# Editing a nanobody against a RiboL-PSP-HEPN protein

The target is a bacterial RiboL-PSP-HEPN domain-containing protein, possibly just one domain of it: MKKDYSERSDLEKIKSNWNKVNGLYERKEWSTVILRASTSVELSANLVIRNELQNNKNNDSDFVSHLLIWANGIRGKFDKLLIPIFKGSDFEKELKKLNTKAQNINQERNSIAHSGQFKEKSTAEKIIKESQLIIETLIKQYHKDFELKKILEK

The starting nanobody, numbered sequentially rather than by an antibody scheme: QVQLVESGGGSVQPGGSLRLSCVVSGYTFGDLYIGWFRQVPGKGLEWVSGIFPEESDAYYADSVKGRFTISQDNAKNTVYLQMNSLKPEDTAMYYCAAADLELNLKGLFQYWGKGTQVTVSS

Modelled complex:
């Protein structure tokens, strides 16, 4: 039965996608770094939403999949699903702090996709830092030791 | 306060068609997600199809995609499920359900109809 959500496959996709961000950064593909990092953030939002709605609330998996389509993109997933799911919890406050960064990532991604803007190294590095913070904060709700590979020198 | 009333169920041979209706009353539209669920006796509920508020976007479970069509008439506060190419495995009690997705996600689905029986047999 497809009623329960197994997060293992999506965790592997998040890690695999992050490794590709690292390779793109090393190749100085700044705009593609931003696109790939934003994908990693959205995958992490999907994981949290499926855990909460499928595993914790026992909703039908096909229904949850269609909510994820309806709440399109990083902005949609934060505003329409993540923040409402955790309303009234301490994690709601953390999600609202992250939402400003999530909207910046979404805006940078959209400027590439819609207007073909080229991005600089400093923008890509900011997006990497913000994306890693969001991904790790989200996934640590379920895996406290989760860490992504460091991409930036520090 | 919110009422959902299904109609249009019945018996039909394999390959036949039925059209279900769900009339919604007692609530101002705009924020209700309206969905169809079905249940075979002794089995859990299965989501079949749904329509999102305001966008009129229709969605389907894989098992009915291409055979069922959901539509909404907001002027009549009615949701329809057109069921074509019916199979014996579509036999179930069909329920209309509604959720206010902007109110909170902790209490989905807040409103349910009483159901209408669909039987597909030779």
């Amino acid at each position: 039965m497809k009623k329960d959500y197994s997060e293992r496959s999506d965790l592997e996709k998040i890690k695999s996608n992050w490794n590709k961000v690292n390779g793109l950064y090393e190749r100085k593909e700044w705009s593609t770094v931003i696109l790939r990092a934003s994908t990693s953030v959205e995958l992490s939002a999907n994981l949290v939403i499926r855990n909460e709605l499928q595993n914790n609330k026992n909703n039908d998996s096909d229904f949850v999949s269609h909510l994820l389509i309806w709440a399109n993109g990083i902005r949609g997933k934060f505003d329409k699903l993540l923040i409402p799911i955790f309303k009234g919890s301490d994690f709601e406050k953390e999600l609202k702090k992250l939402n400003t960064k999530a909207q910046n990532i979404n805006q940078e991604r959209n400027s590439i996709a819609h207007s073909g803007q080229f991005k600089e190294k400093s923008t890509a590095e900011k997006i990497i830092k913000e994306s890693q913070l969001i991904i790790e904060t989200l996934i640590k709700q379920y895996h406290k030791d989760f860490e992504l590979k460091k991409i930036l020198e520090k | 306060q919110v009422q959902l009333v299904e109609s249009g169920g019945g018996s039909v041979q394999p390959g036949g068609s039925l059209r279900l209706s769900c009339v919604v009353s007692g609530y101002t539209f705009g924020d209700l997600y309206i969905g169809w669920f079905r249940q075979v006796p002794g089995k859990g509920l299965e989501w079949v199809s749904g329509i999102f508020p305001e966008e009129s976007d229709a969605y389907y479970a894989d098992s009915v995609k291409g055979r069922f069509t959901i539509s909404q008439d907001n002027a009549k506060n009615t949701v329809y499920l057109q069921m074509n190419s019916l199979k014996p495995e579509d036999t179930a009690m069909y329920y209309c359900a509604a959720a206010d997705l902007e109110l909170n996600l902790k209490g989905l689905f807040q409103y349910w109809g009483k159901g209408t029986q669909v039987t597909v047999s030779s």

Every structure and outcome here is predicted, and none comes from measurement.

## 1. Y59I

The binder's Tyr59, in CDR2, packs against the target's His66 and Ile69. Is the Y59I variant predicted to bind more strongly than the starting design?

Result: No, it is predicted to be a weaker binder.

The variant has no reliable docked position, so its contacts are unknown. Isoleucine is shorter than tyrosine and has no polar tip, which may make it a poor neighbour for His66. The starting design remains the parent.

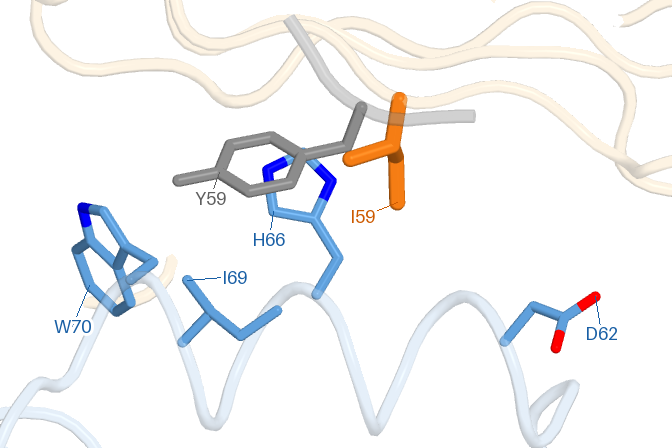
Y59I beside the target's Asp62, His66, Ile69 and Trp70, with the old side chain gray, the new one orange and target residues blue. Each close-up shows one of several predicted models, with close polar atoms joined by dashes; a bond that most other predictions lack is treated as absent in the text.

## 2. Y33W/F52Y/Y59V/L101S

The binder's Tyr33 (CDR1) rests on the target's Phe63, and Phe52 (CDR2) on His66, Leu67 and Trp70. Binder Tyr59 meets target His66 and Ile69, while Leu101 (CDR3) meets Trp70. Do the predictions make this variant worth pursuing?

Result: No, it is expected to bind worse.

No convincing complex emerges. Enlarging two rings while shrinking two other side chains may spoil the fit along this target helix, though no single edit can be blamed. The parent stays.

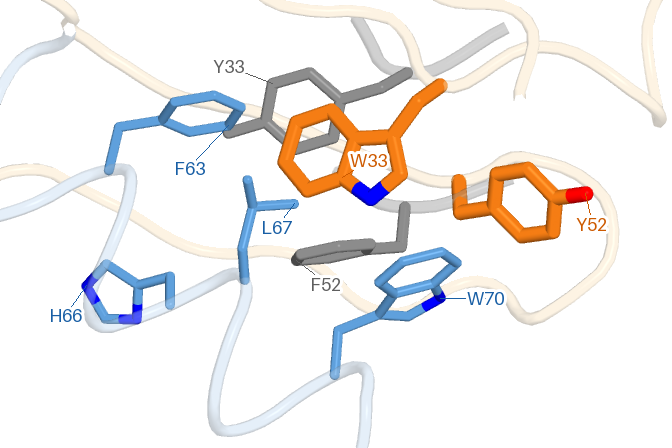
Y33W and F52Y with the target's Phe63, His66, Leu67 and Trp70.

## 3. F109G

The binder's Phe109, in CDR3, packs against the target's Phe63. What is the net predicted effect of F109G?

Result: A net loss in predicted binding.

The variant's placement is uncertain. Glycine removes the whole ring and loosens the backbone, probably depriving target Phe63 of a hydrophobic partner. The edit is dropped.

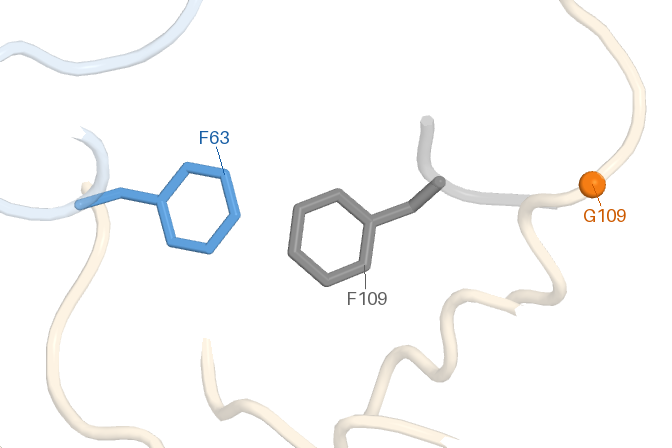
F109G, laid onto the parent's pose, with the target's Phe63.

## 4. D57S/Y59Q/K106R

In the binder's CDR2, Asp57 has no lasting target contact and Tyr59 lies against the target's His66 and Ile69. Lys106, in CDR3, grazes the target's Lys57 and Ile85. Does this variant lose or gain predicted affinity?

Result: It loses predicted affinity.

Together the edits remove a negative charge, trade a ring for an amide and keep a positive charge. Without a dependable pose, contacts cannot explain the loss. The parent is unchanged.

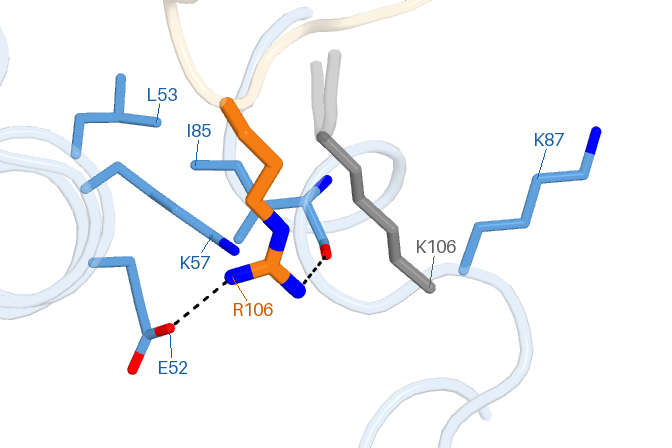
K106R with the target's Glu52, Leu53, Lys57, Ile85 and Lys87.

## 5. D57S/E102R/N104S/K106R

The binder's Asp57 (CDR2), Glu102 and Asn104 (both CDR3) make no regular contact with the target, and Lys106 only brushes the target's Lys57 and Ile85. Do these edits tend to improve or spoil modelled binding?

Result: They tend to improve modelled binding.

Binder Arg106 hydrogen-bonds to the backbone of target Lys87, while the other new residues stay without steady contacts. That bond may help, but variant 4 also carries Arg106, so arginine there is not sufficient. A more positive charge or an altered CDR3 shape could also contribute. All four edits enter the new parent.

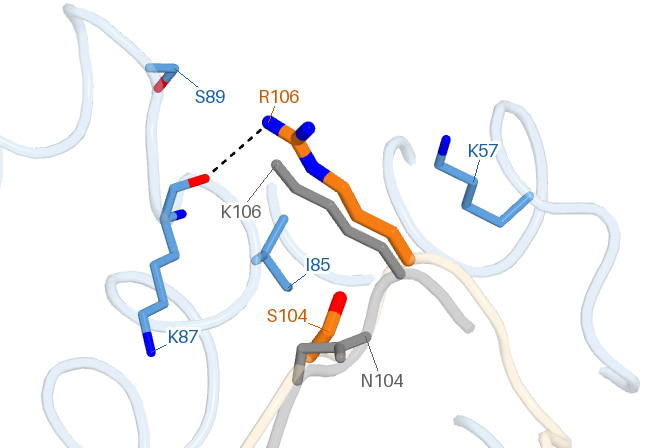
K106R and N104S with the target's Lys57, Ile85, Lys87 and Ser89.

## 6. Y59Q

In this parent, the binder's Tyr59 packs on the target's His66. If the budget covers only variants predicted to improve binding, does Y59Q qualify?

Result: It qualifies; predicted binding goes up by a large margin.

Binder Gln59 still packs on His66, and its surroundings shift. Binder Ser57 now hydrogen-bonds to His66, with both side-chain and backbone involvement. The binder's Asp62 gains a backbone hydrogen bond with the target's Asp62, while framework Trp47 loses touch with His66.

A slim, flexible, polar side chain may let CDR2 settle against the helix in a way that tyrosine or branched isoleucine does not. Context matters, however: this design differs from variant 4 only by E102R/N104S. Y59Q is carried forward.

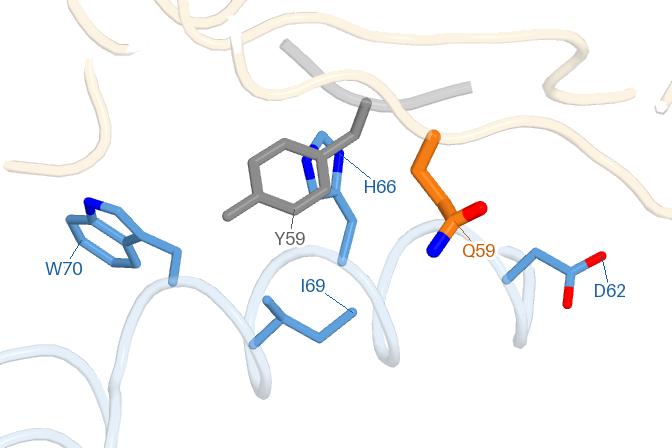
Y59Q with the target's Asp62, His66, Ile69 and Trp70.

## 7. F109W

The binder's Phe109 still sits against the target's Phe63. Is the F109W variant predicted to be a stronger binder?

Result: No, it is predicted to be much weaker.

Binder Trp109 keeps the Phe63 contact and adds a hydrogen bond to Asn59 in a target loop. Meanwhile, target Leu67 loses binder Leu101 and gains binder Phe52. The larger ring may nudge this parent's CDR3 out of place, though the contacts do not clearly account for so large a loss. An extra hydrogen bond is no guarantee of a better design. The parent keeps Phe109.

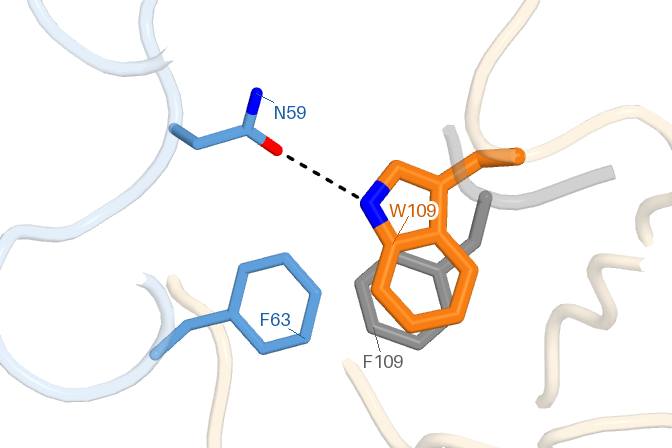
F109W with the target's Asn59 and Phe63.

## 8. E55P/S57N/L101S

The binder's Glu55 (CDR2) lightly touches the target's Trp70, Ser57 hydrogen-bonds to His66, and Leu101 packs on Leu67 and Trp70. Is this variant worth pursuing for predicted binding?

Result: No, it is expected to bind far worse.

No trustworthy pose is found. Proline constrains CDR2, asparagine changes the reach of a hydrogen-bonding group, and serine removes hydrophobic cover from target Leu67 and Trp70. Any of these could be responsible, and none is kept.

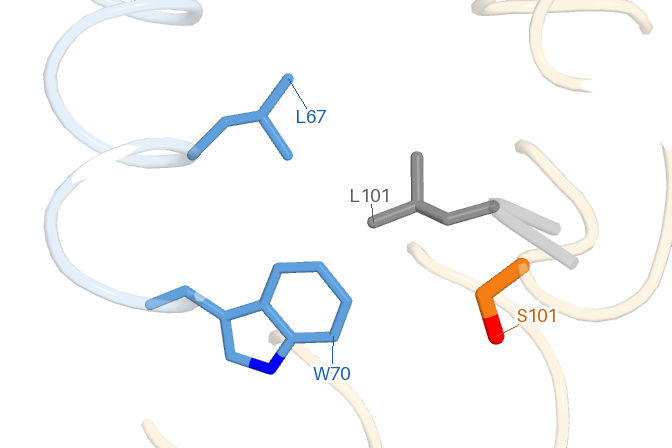
L101S with the target's Leu67 and Trp70.

## 9. G50E/F52V/L101Y

The binder's Gly50 (CDR2) just reaches the target's His66. Binder Phe52 lies on His66 and Trp70, and Leu101 on Leu67 and Trp70. What is the net effect on computed binding?

Result: A large net loss in computed binding.

The variant does not dock convincingly. Glutamate may crowd a charge into the space beside His66, while valine and tyrosine reshape the hydrophobic surface facing Trp70. These effects cannot be separated, and the parent stands.

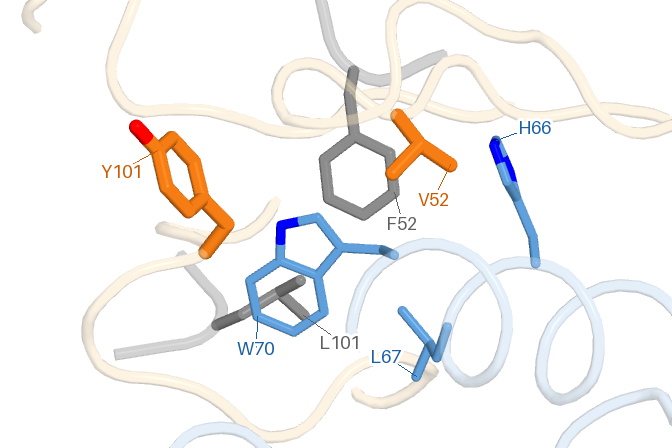
F52V and L101Y, laid onto the parent's pose, with the target's His66, Leu67 and Trp70.

## 10. S56G/G107D/F109W

The binder's Ser56 (CDR2) and Gly107 (CDR3) have no persistent target contacts, and Phe109 packs on the target's Phe63. Does this variant lose or gain predicted affinity?

Result: It gains predicted affinity.

Binder Trp109 packs on Phe63, this time without the bond to target Asn59, and binder Gln59 gains packing against target Asp62. Neither Gly56 nor Asp107 holds a target contact. Since F109W alone is unfavourable, one or both companion edits may adjust the loops so that the larger ring fits. This variant becomes the parent.

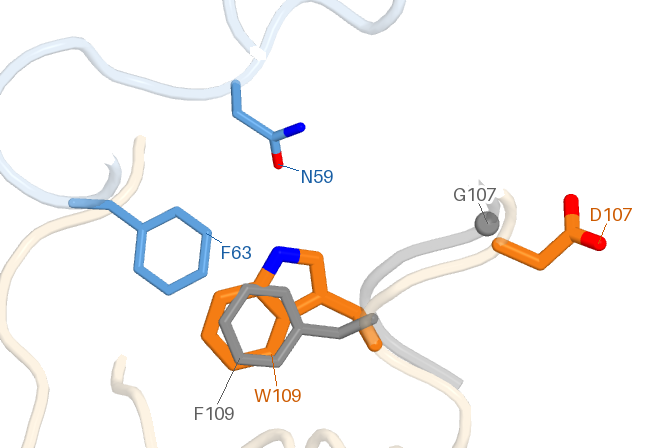
F109W and G107D with the target's Asn59 and Phe63.

## 11. Y33V/F52W/A58S/W109I

The binder's Tyr33 now packs on the target's Phe63 and His66 and hydrogen-bonds to the latter. Binder Phe52 meets His66 and Trp70, Ala58 (CDR2) skims His66, and Trp109 meets Phe63. Do these edits tend to improve or spoil modelled binding?

Result: They spoil modelled binding severely.

The binding position becomes uncertain. Losing the rings at binder positions 33 and 109 plausibly uncovers target Phe63, and valine cannot supply tyrosine's hydrogen bond. The other edits may add to the loss. The parent is retained.

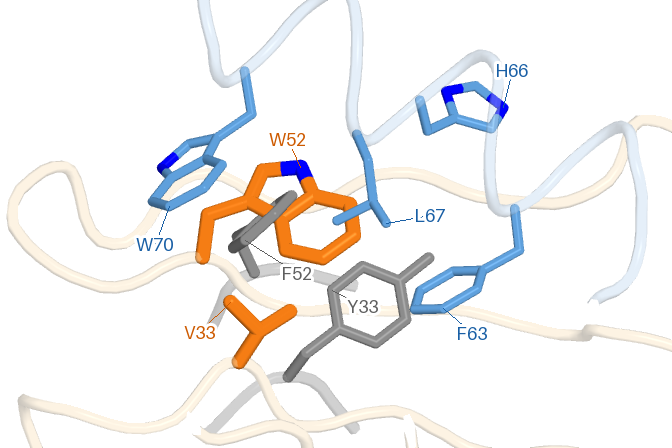
F52W and Y33V with the target's Phe63, His66, Leu67 and Trp70.

## 12. Y33F/F52W/E55L/S57N

The binder's Tyr33 and Ser57 both hydrogen-bond to the target's His66, and Tyr33 also packs on it and on Phe63. Binder Phe52 covers His66 and Trp70, and Glu55 grazes Trp70. On a budget reserved for predicted improvements, does this variant qualify?

Result: It does not; predicted binding drops sharply.

There is no credible pose to inspect. Phenylalanine keeps the ring at binder position 33 but lacks the hydroxyl, so together with S57N it may undo the polar contacts to His66. Tryptophan could also be too bulky at binder position 52. All four edits are set aside.

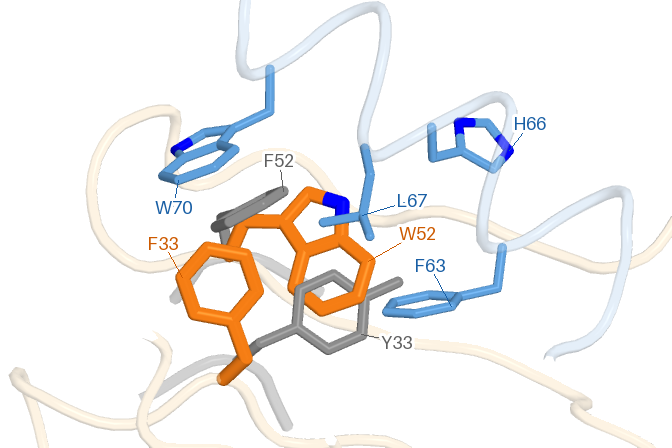
Y33F and F52W with the target's Phe63, His66, Leu67 and Trp70.

## 13. W109F

The binder's Trp109 packs on the target's Phe63, and this edit restores the original phenylalanine. Is the W109F variant predicted to be a stronger binder?

Result: No, it is predicted to be weaker.

Binder Phe109 touches the same target residue, so the contacts alone do not explain the difference. Tryptophan's broader ring may cover Phe63 better. This single edit shows that tryptophan is favoured alongside S56G/G107D, although it is disfavoured without them in variant 7. Trp109 stays.

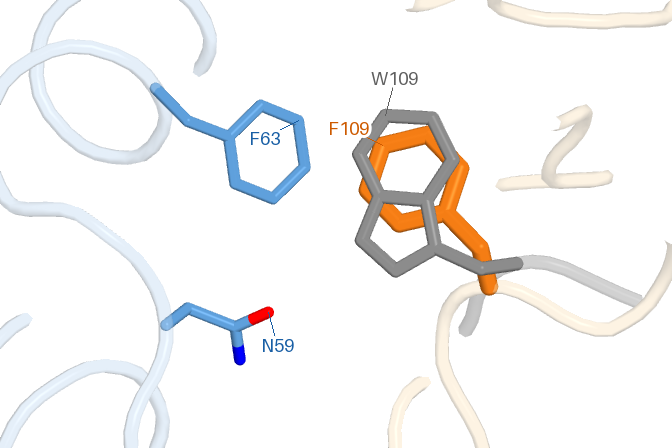
W109F with the target's Asn59 and Phe63.

## 14. Y33L/F52Y/R106Y

The binder's Tyr33 packs on the target's Phe63 and His66, hydrogen-bonding to His66, and Phe52 packs on His66 and Trp70. In this parent, binder Arg106 only brushes target Lys57 and Ile85. Do the predictions make this variant worth pursuing?

Result: No, it is expected to bind much worse.

No well-defined complex is predicted. Leucine lacks both the ring and the hydroxyl of Tyr33, a plausible cause, but the added hydroxyl at binder position 52 and the lost charge at 106 are not tested separately. The parent stays.

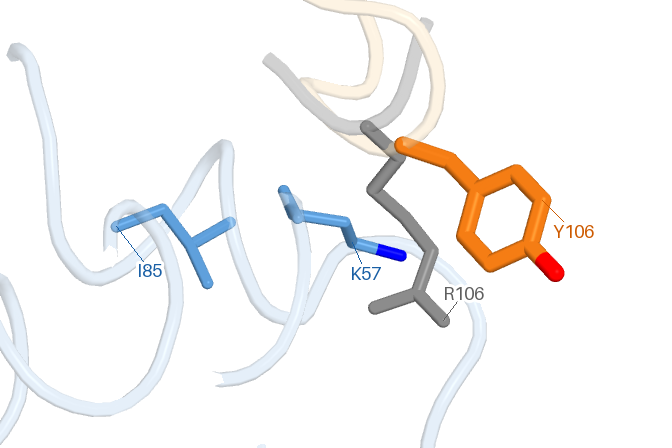
R106Y with the target's Lys57 and Ile85.

## 15. L101Y/L105W/R106G/L108E

All four edits fall in the binder's CDR3. Leu101 packs on the target's Leu67 and Trp70, Leu105 on Leu81, Pro84 and Ile85, and Leu108 on Phe63. Binder Arg106 has glancing contact with target Lys57 and Ile85. What is the net predicted effect?

Result: A large net loss in predicted binding.

The variant has no dependable pose. Bulky rings replace two leucines on hydrophobic patches, glutamate brings a charge to target Phe63, and glycine may loosen the loop. Each is a possible cause, and none is carried forward.

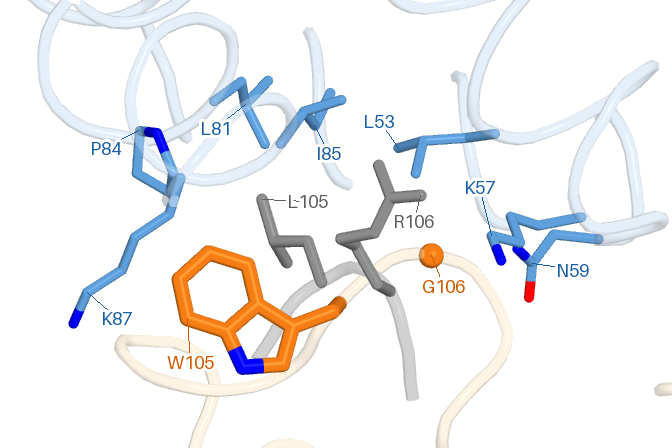
L105W and R106G, laid onto the parent's pose, with the target's Leu53, Lys57, Asn59, Leu81, Pro84, Ile85 and Lys87.

## What this target wants from a binder

The best design is variant 10, which carries S56G/D57S/Y59Q/E102R/N104S/K106R/G107D/F109W. It has a confidently modelled interface and is predicted to bind far better than the starting design.

Its sequence: QVQLVESGGGSVQPGGSLRLSCVVSGYTFGDLYIGWFRQVPGKGLEWVSGIFPEEGSAQYADSVKGRFTISQDNAKNTVYLQMNSLKPEDTAMYYCAAADLRLSLRDLWQYWGKGTQVTVSS

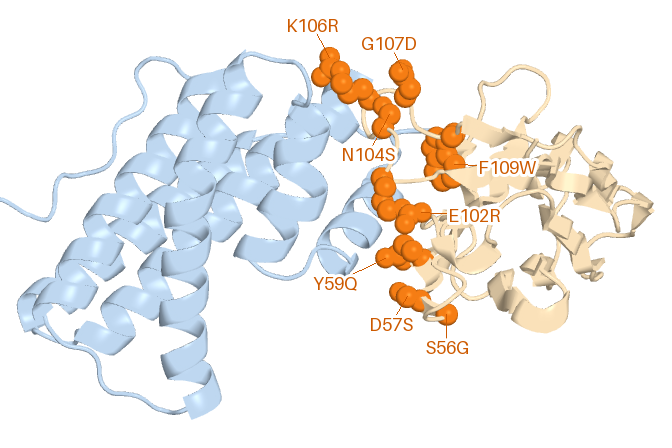
The final complex, with the target pale blue, the binder pale orange and side chains that differ from the start as orange spheres.

The predictions favour hydrophobic cover for two target helices. On one, target Phe63 is met by the binder's Tyr33, Trp47, Leu108 and Trp109, while target Leu67 and Trp70 take binder Leu101, with Phe52 also on Trp70. On the other, target Leu81, Pro84 and Ile85 take binder Leu105.

Around target His66, they favour polar groups: the binder's Tyr33 and Ser57 for hydrogen bonds, and a flexible Gln59 for packing. Two choices appear to depend on residues that make no steady target contact. Gln59 is favoured in the presence of E102R/N104S, and Trp109 in the presence of S56G/G107D.

The predictions disfavour isoleucine at binder position 59 and glycine at 109. They also disfavour every variant that replaces binder Tyr33, Phe52 or Leu101, and the one that replaces Leu105 and Leu108, although those residues only ever change alongside others and their individual importance remains an inference.